# Hypoxanthine phosphoribosyltransferase and a two-helix minibinder: edits at the interface

The target is hypoxanthine phosphoribosyltransferase from Marinimicrobia bacterium.

Target sequence: MAKKLDITNITKQNLKILIDNTTIKNRVVSIANTINSNYKNKNPIILCVLNGAFIFYADLVRYLKIDFEVDFIKLSSYGSSTKSSGTVRMIKDVSANIADRHVIIVEDIIDTGLTINYLRNRMLDGQAKTVSFVTCLLKERKKYHFDFKIDCIGFKIPDKFVVGYGLDLDQRFRGLKNIYTIK

Starting binder, the first template: LSPYYPYMNAKQKEEYLVARTKAQMGELEDMFEAGKITQKELYRLEYLLQVRETRELDQVDREEAAAQ

Nothing here was measured in the laboratory; the structures and the effects on binding are all computational predictions.

## Y43F

The first edit was on helix 2 of the binder, where Y43 lay against the target's H145, F146 and D147. Its side chain hydrogen-bonded to the backbone of the target's Y144, and its own backbone hydrogen-bonded to N117. Phenylalanine keeps the ring but drops the hydroxyl.

The variant is expected to be a much stronger binder than the starting design, and it became the template. F43 gave up the hydrogen bond to Y144 but kept the backbone bond to N117 and the packing on H145, F146 and D147. Elsewhere, the binder's E29 gained a salt bridge with the target's K143. Perhaps the hydroxyl cost more to bury than its hydrogen bond returned, though the new salt bridge may also have contributed.

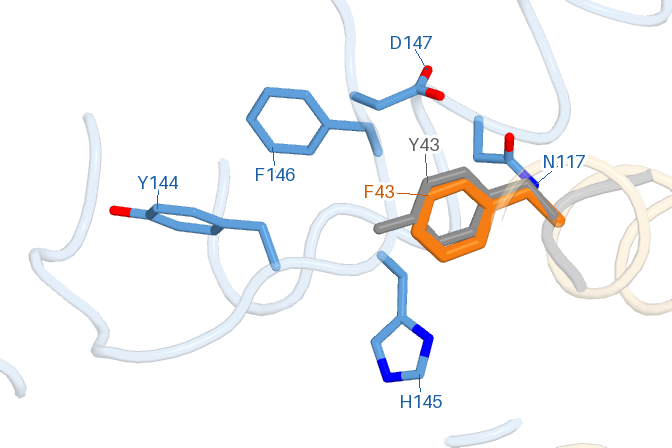
Close-up of the binder edit Y43F, with the old side chain in gray, the new one in orange and target residues N117, Y144, H145, F146 and D147 in blue. In every panel, a dashed line is a polar contact in that particular model; the description keeps to bonds found in a majority of the models.

## F43S

The next edit returned to the same position. F43 now packed its ring on the target's H145, F146 and D147, and serine would put a small polar group in its place.

This variant is expected to be a weaker binder, so F43 stayed. S43 held on to the backbone hydrogen bond to N117 but lost the packing on all three loop residues. There were changes further away too: the binder's V18 no longer packed on Y78, and T54 lost its contacts with R89 and the backbone of M90, while Q39 and E53 gained contacts with D147 and T87. The likeliest reason is that serine is too small to replace the ring's contact area.

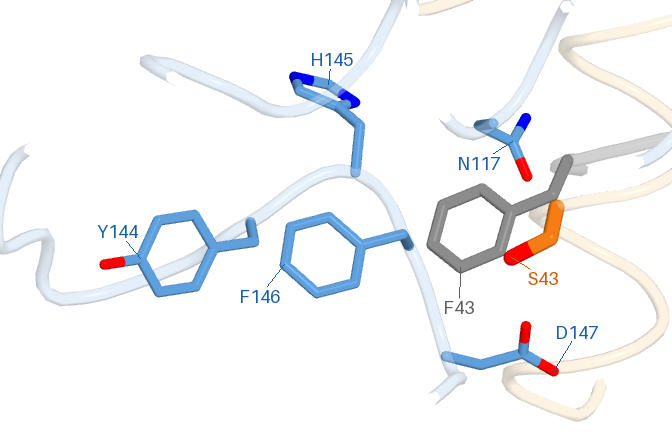
Close-up of the binder edit F43S, with the target's N117, Y144, H145, F146 and D147 drawn.

## D61V

D61 sits further along helix 2, where its negative charge formed a salt bridge with the target's R89. Valine is nonpolar and carries no charge.

Predicted binding fell, making this a weaker binder than the template, which was left unchanged. V61 made only slight contact with R89. The loss of an attractive charge pair is a plausible cause.

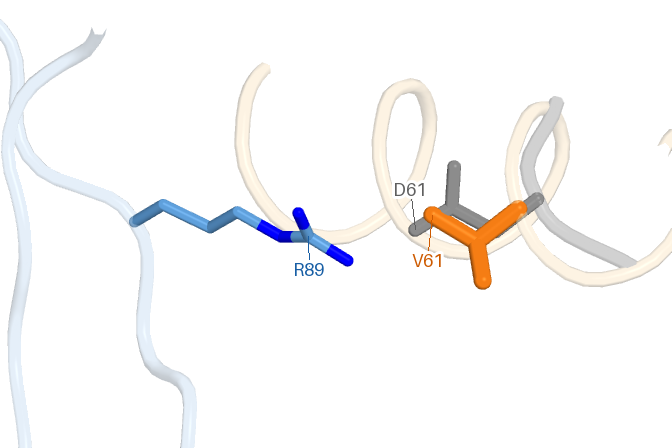
Close-up of the binder edit D61V, with the target's R89 drawn.

## E46K

At E46, also on helix 2, the binder's side chain hydrogen-bonded to the target's H145. Lysine reverses the charge while remaining long and polar.

The lysine variant is expected to be a weaker binder, and E46 was retained. K46 still hydrogen-bonded to H145, so the contact at the edited position does not explain the drop. The one recorded loss was elsewhere, in the hydrogen bond from the binder's T54 to the backbone of M90.

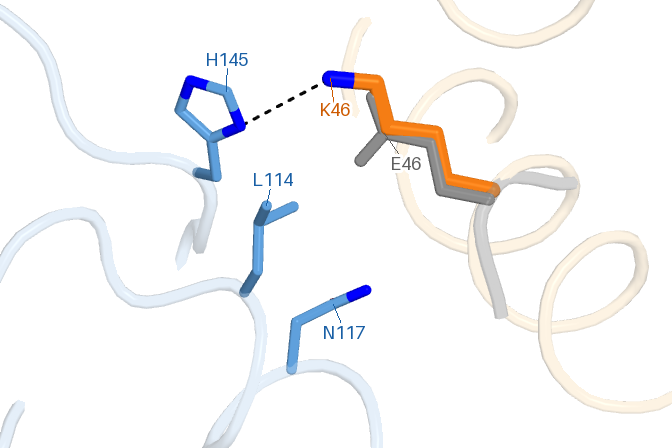
Close-up of the binder edit E46K, with the target's L114, N117 and H145 drawn.

## R44M

R44 reached two polar target residues from helix 2, with a hydrogen bond to N121 and a salt bridge with D125. Methionine is also long and flexible, but it is uncharged and nonpolar.

Here the model expects a much weaker binder, and the template kept its arginine. The prediction no longer settled on a clear placement of the binder, so there are no new contacts to interpret. Methionine cannot supply the positive charge that paired with D125, which probably matters.

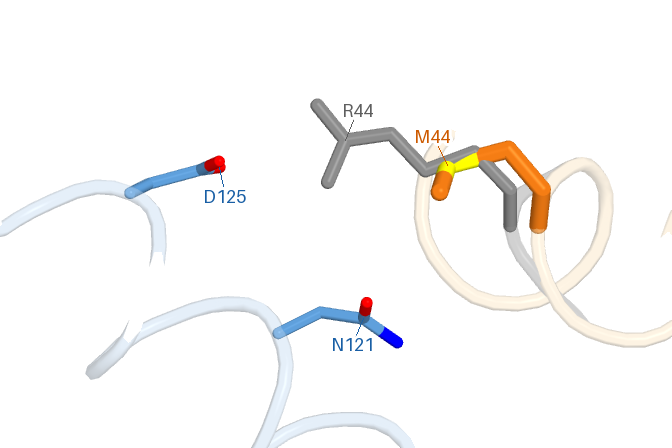
Close-up of the binder edit R44M, with the target's N121 and D125 drawn.

## Q50M

Q50, near the middle of helix 2, packed on the target's V88 and Y118. Methionine has a similar length but swaps the polar amide for a nonpolar end.

The variant is expected to be a stronger binder, and M50 was carried forward. The new side chain kept its contacts with V88 and Y118 and added T87 and L114. Nearby, F43 also came to pack on N117, and E53 gained a hydrogen bond to T87. A nonpolar side chain probably suits a surface that includes V88 and L114.

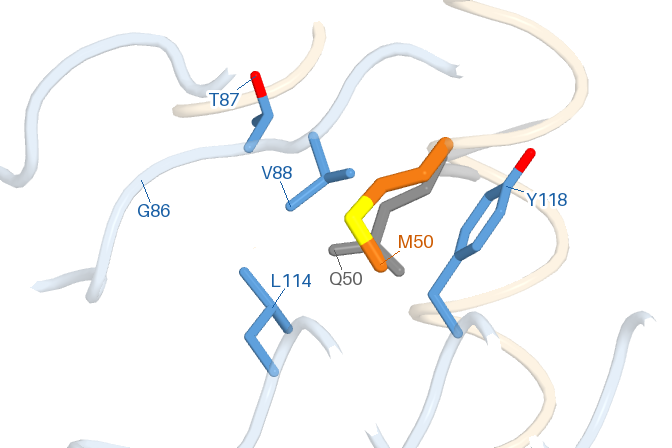
Close-up of the binder edit Q50M, with the target's G86, T87, V88, L114 and Y118 drawn.

## D58N

Like D61, the binder's D58 formed a salt bridge with the target's R89. Asparagine is nearly the same size and still polar, but it has no charge.

Binding is expected to be about the same, and the template kept D58. N58 replaced the salt bridge with a hydrogen bond to R89. That polar contact may have been enough, perhaps because D61 still offered R89 a negative charge.

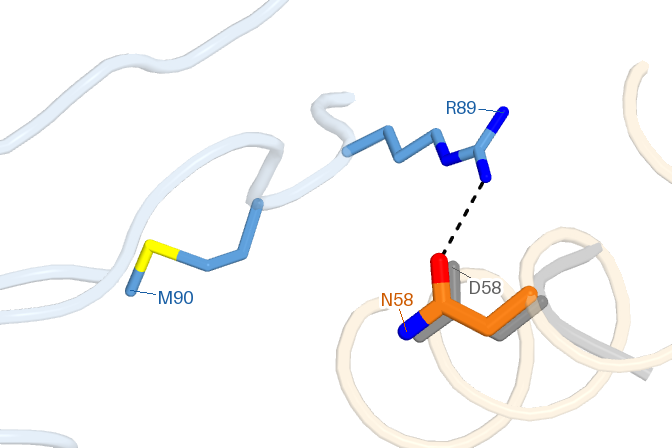
Close-up of the binder edit D58N, with the target's R89 and M90 drawn.

## E53M

E53 on helix 2 packed on the target's T87 and hydrogen-bonded to it. Methionine would offer more nonpolar surface but no comparable polar group.

The model sees little difference between this variant and the template, so E53 remained. M53 kept the packing on T87 and extended it to R89, but lost the hydrogen bond. The extra packing may have roughly paid for the lost polar contact.

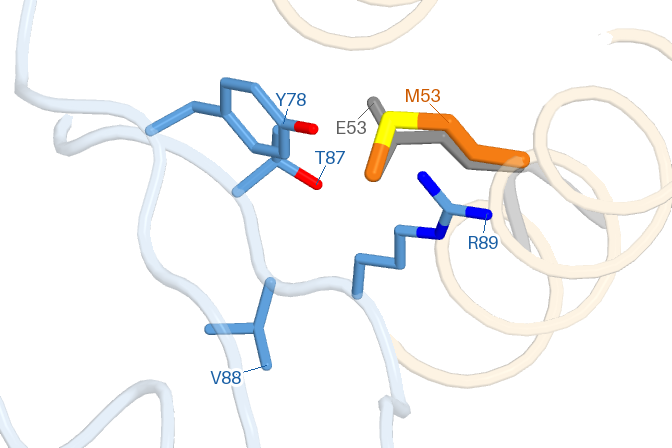
Close-up of the binder edit E53M, with the target's Y78, T87, V88 and R89 drawn.

## E53Q

The same glutamate was then exchanged for glutamine, which is close in size and still polar but has no charge. The starting contacts were again the packing and hydrogen bond to the target's T87.

This one is expected to be a stronger binder, and Q53 joined the template. It preserved both contacts with T87 and added a hydrogen bond to the backbone of V88, although the binder's T21 stopped packing on T87. A neutral amide seems to fit this polar edge of the strand better than a charged group.

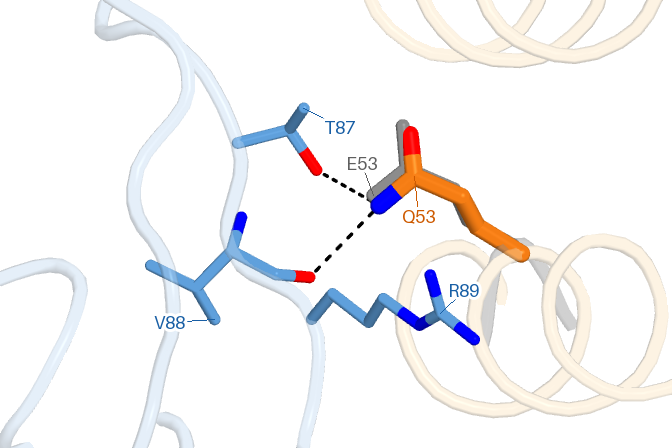
Close-up of the binder edit E53Q, with the target's T87, V88 and R89 drawn.

## M50K

M50 by now packed on the target's T87, V88, L114 and Y118. Lysine is also long, but it ends in a positive charge.

The lysine variant is expected to be a much weaker binder, so M50 stayed. K50 packed only on Y118. On helix 1, the binder's E14 lost its hydrogen bond to Y78, and K22 lost its contacts with Y78 and the backbone of G79; Y47 gained packing on D125. Burying a charge against a largely nonpolar patch is probably unfavorable.

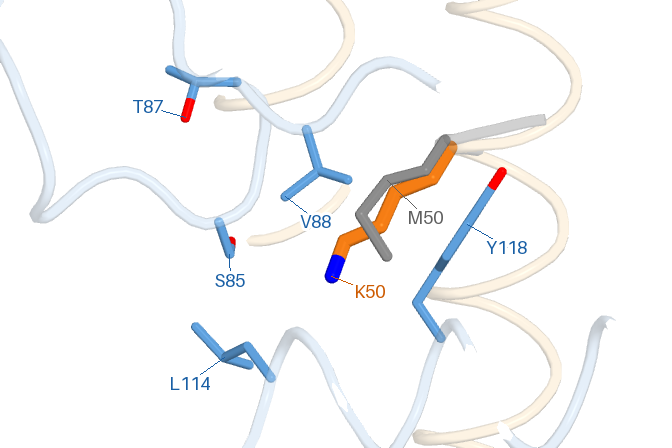
Close-up of the binder edit M50K, with the target's S85, T87, V88, L114 and Y118 drawn.

## R44Y

This edit went back to R44, with its hydrogen bond to the target's N121 and salt bridge with D125. Tyrosine offers a large aromatic ring and a hydroxyl, but no positive charge.

A weaker binder is the expected result, and R44 was kept. Y44 packed on N121 but made no recorded contact with D125. The binder's Y47 did gain packing on D125 and T21 on T87, while Q53 lost its packing on T87. As with methionine here, the missing positive charge is a reasonable explanation.

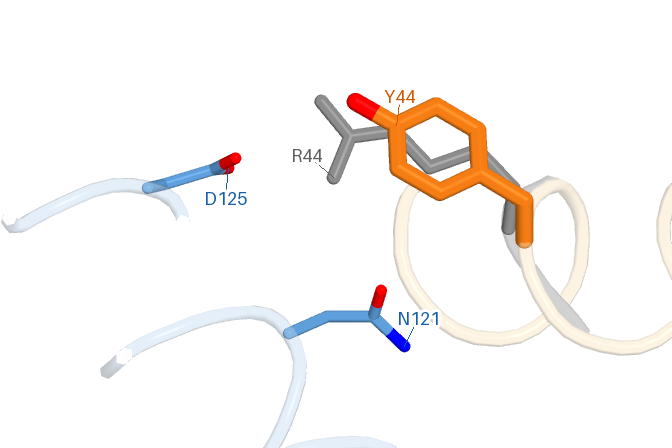
Close-up of the binder edit R44Y, with the target's N121 and D125 drawn.

## Q53V

Q53 packed on the target's T87, hydrogen-bonded to it and also hydrogen-bonded to the backbone of V88. Valine is shorter and nonpolar.

The variant is expected to be a weaker binder, leaving Q53 in the template. V53 only grazed T87 and V88, and both hydrogen bonds were gone. The binder's K22 also lost its bond to the backbone of G79, and F43 its packing on N117. Valine probably lacks both the reach and the polarity this spot rewards.

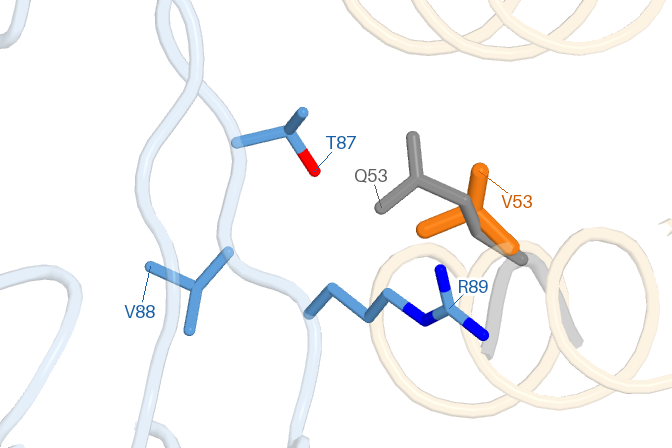
Close-up of the binder edit Q53V, with the target's T87, V88 and R89 drawn.

## V18F

On helix 1, the binder's V18 packed on the target's Y78. Phenylalanine would put an aromatic ring in the same place.

The larger side chain is expected to make a weaker binder, and V18 was retained. F18 still packed on Y78, but the neighboring K22 lost its contacts with Y78 and the backbone of G79, and Q53 stopped packing on T87. T21 and M25 gained packing on T87 and L114. The added bulk may have disturbed contacts around it.

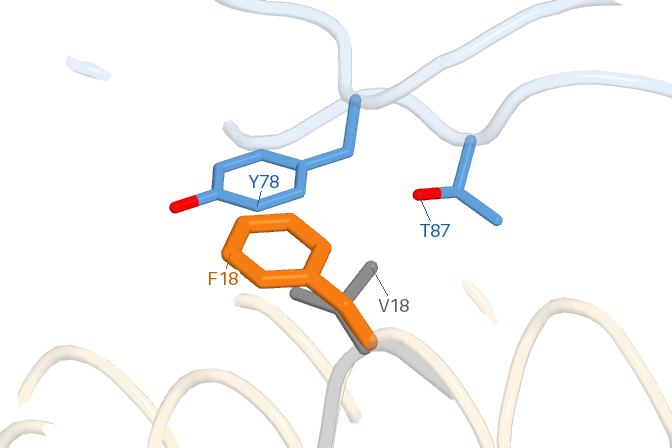
Close-up of the binder edit V18F, with the target's Y78 and T87 drawn.

## F43S, with M50 and Q53 in place

The serine edit came up again in the changed template, where F43 packed on the target's N117, H145, F146 and D147 and kept its backbone hydrogen bond to N117.

This time binding is expected to be about the same, and F43 remained. S43 again lost the ring's packing, but its side chain now hydrogen-bonded to N117 and N121. The binder's E29 also gained a hydrogen bond to S85, and Q39 packed on D147. These polar contacts may have offset the lost ring.

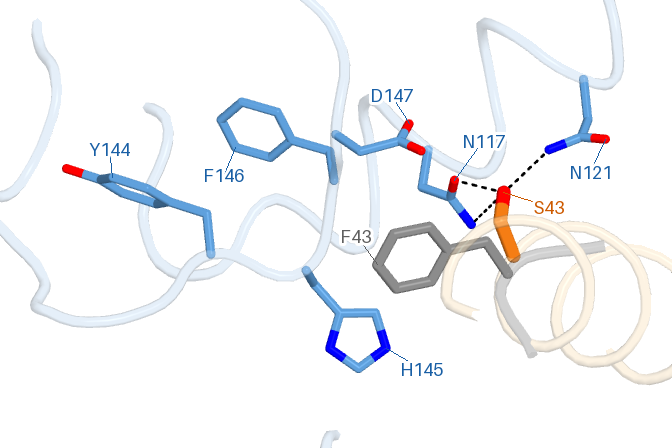
Close-up of the binder edit F43S in the later template, with the target's N117, N121, Y144, H145, F146 and D147 drawn.

## V51Y

V51, on helix 2, only brushed the target's Y118. Tyrosine is much larger and could in principle reach further.

The prediction is for essentially unchanged binding, and V51 was kept. Y51 touched Y118 just as lightly, while Q53 lost its packing on T87. The position seems to lie at the margin of the interface, where size alone adds little.

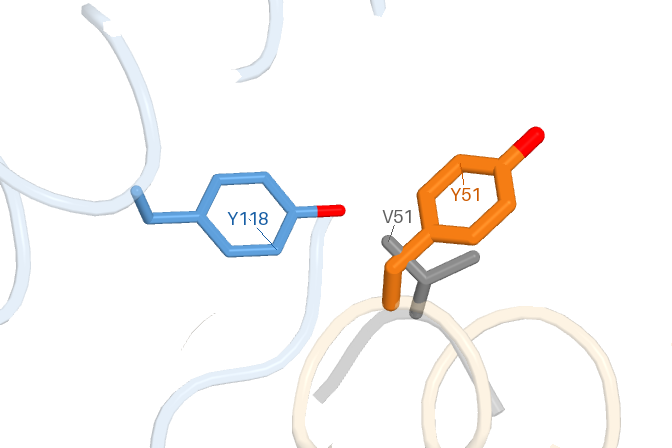
Close-up of the binder edit V51Y, with the target's Y118 drawn.

## Y47N

Y47 on helix 2 packed on the target's Y118, N121 and R122 and hydrogen-bonded to D125. Asparagine is polar but much smaller, and has no ring.

This variant is expected to be a much weaker binder, so Y47 stayed. The model found no dependable placement for the binder, leaving no contacts to compare. Asparagine probably cannot cover the surface that the tyrosine ring did.

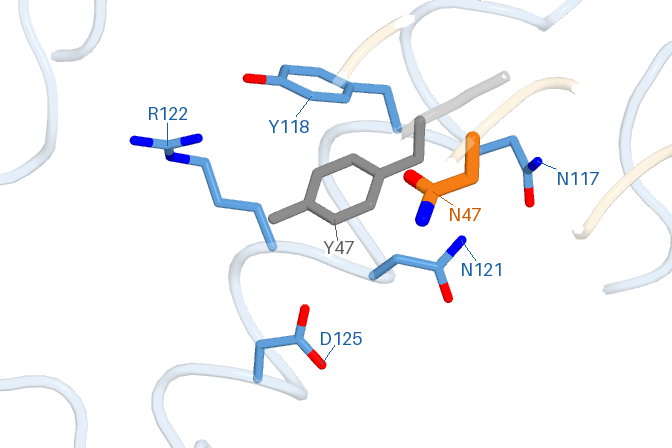
Close-up of the binder edit Y47N, with the target's N117, Y118, N121, R122 and D125 drawn.

## The resulting design

The best design overall is the starting binder with Y43F/Q50M/E53Q, and it is expected to be a much stronger binder than the original.

Final binder sequence: LSPYYPYMNAKQKEEYLVARTKAQMGELEDMFEAGKITQKELFRLEYLLMVRQTRELDQVDREEAAAQ

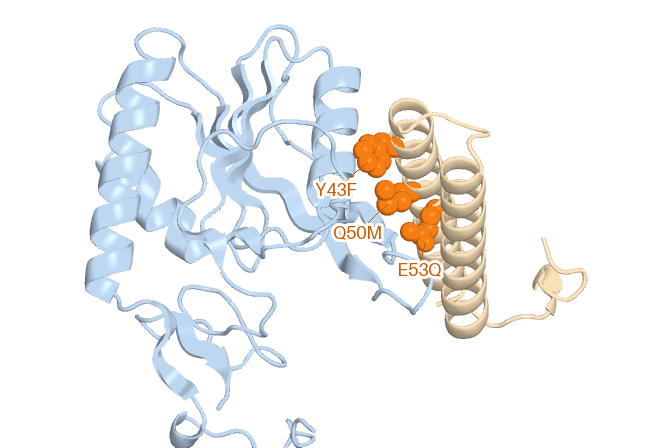
The whole final complex, with the target in pale blue, the binder in pale orange and the side chains that differ from the start shown as orange spheres.

## What this target wants from a binder

The predictions favor a binder whose second helix carries most of the interface. Position 50 should be long and nonpolar to cover the target's T87, V88, L114 and Y118; methionine was favored over glutamine, and lysine is best avoided. Position 44 calls for arginine, facing N121 and D125, since neither methionine nor tyrosine replaced it. Position 47 favors tyrosine over the much smaller asparagine.

At position 43, phenylalanine was favored over tyrosine against the target's 143–147 loop. Serine was weaker in one template but about equal in a later one, so the need for a ring there depends on its surroundings. Position 53 favors glutamine, which can bond to T87 and the backbone of V88; glutamate and methionine looked similar to each other, and valine fell short of glutamine.

Around the target's R89, an acid at position 61 was favored over valine, while position 58 accepted either aspartate or asparagine. Glutamate was preferred to lysine at position 46, for reasons the contacts leave unclear. On the first helix, compact valine at position 18 suited Y78 better than phenylalanine. The binder's K22, T54 and L57 also touch the target in the final model, but they were never varied, so their importance remains untested.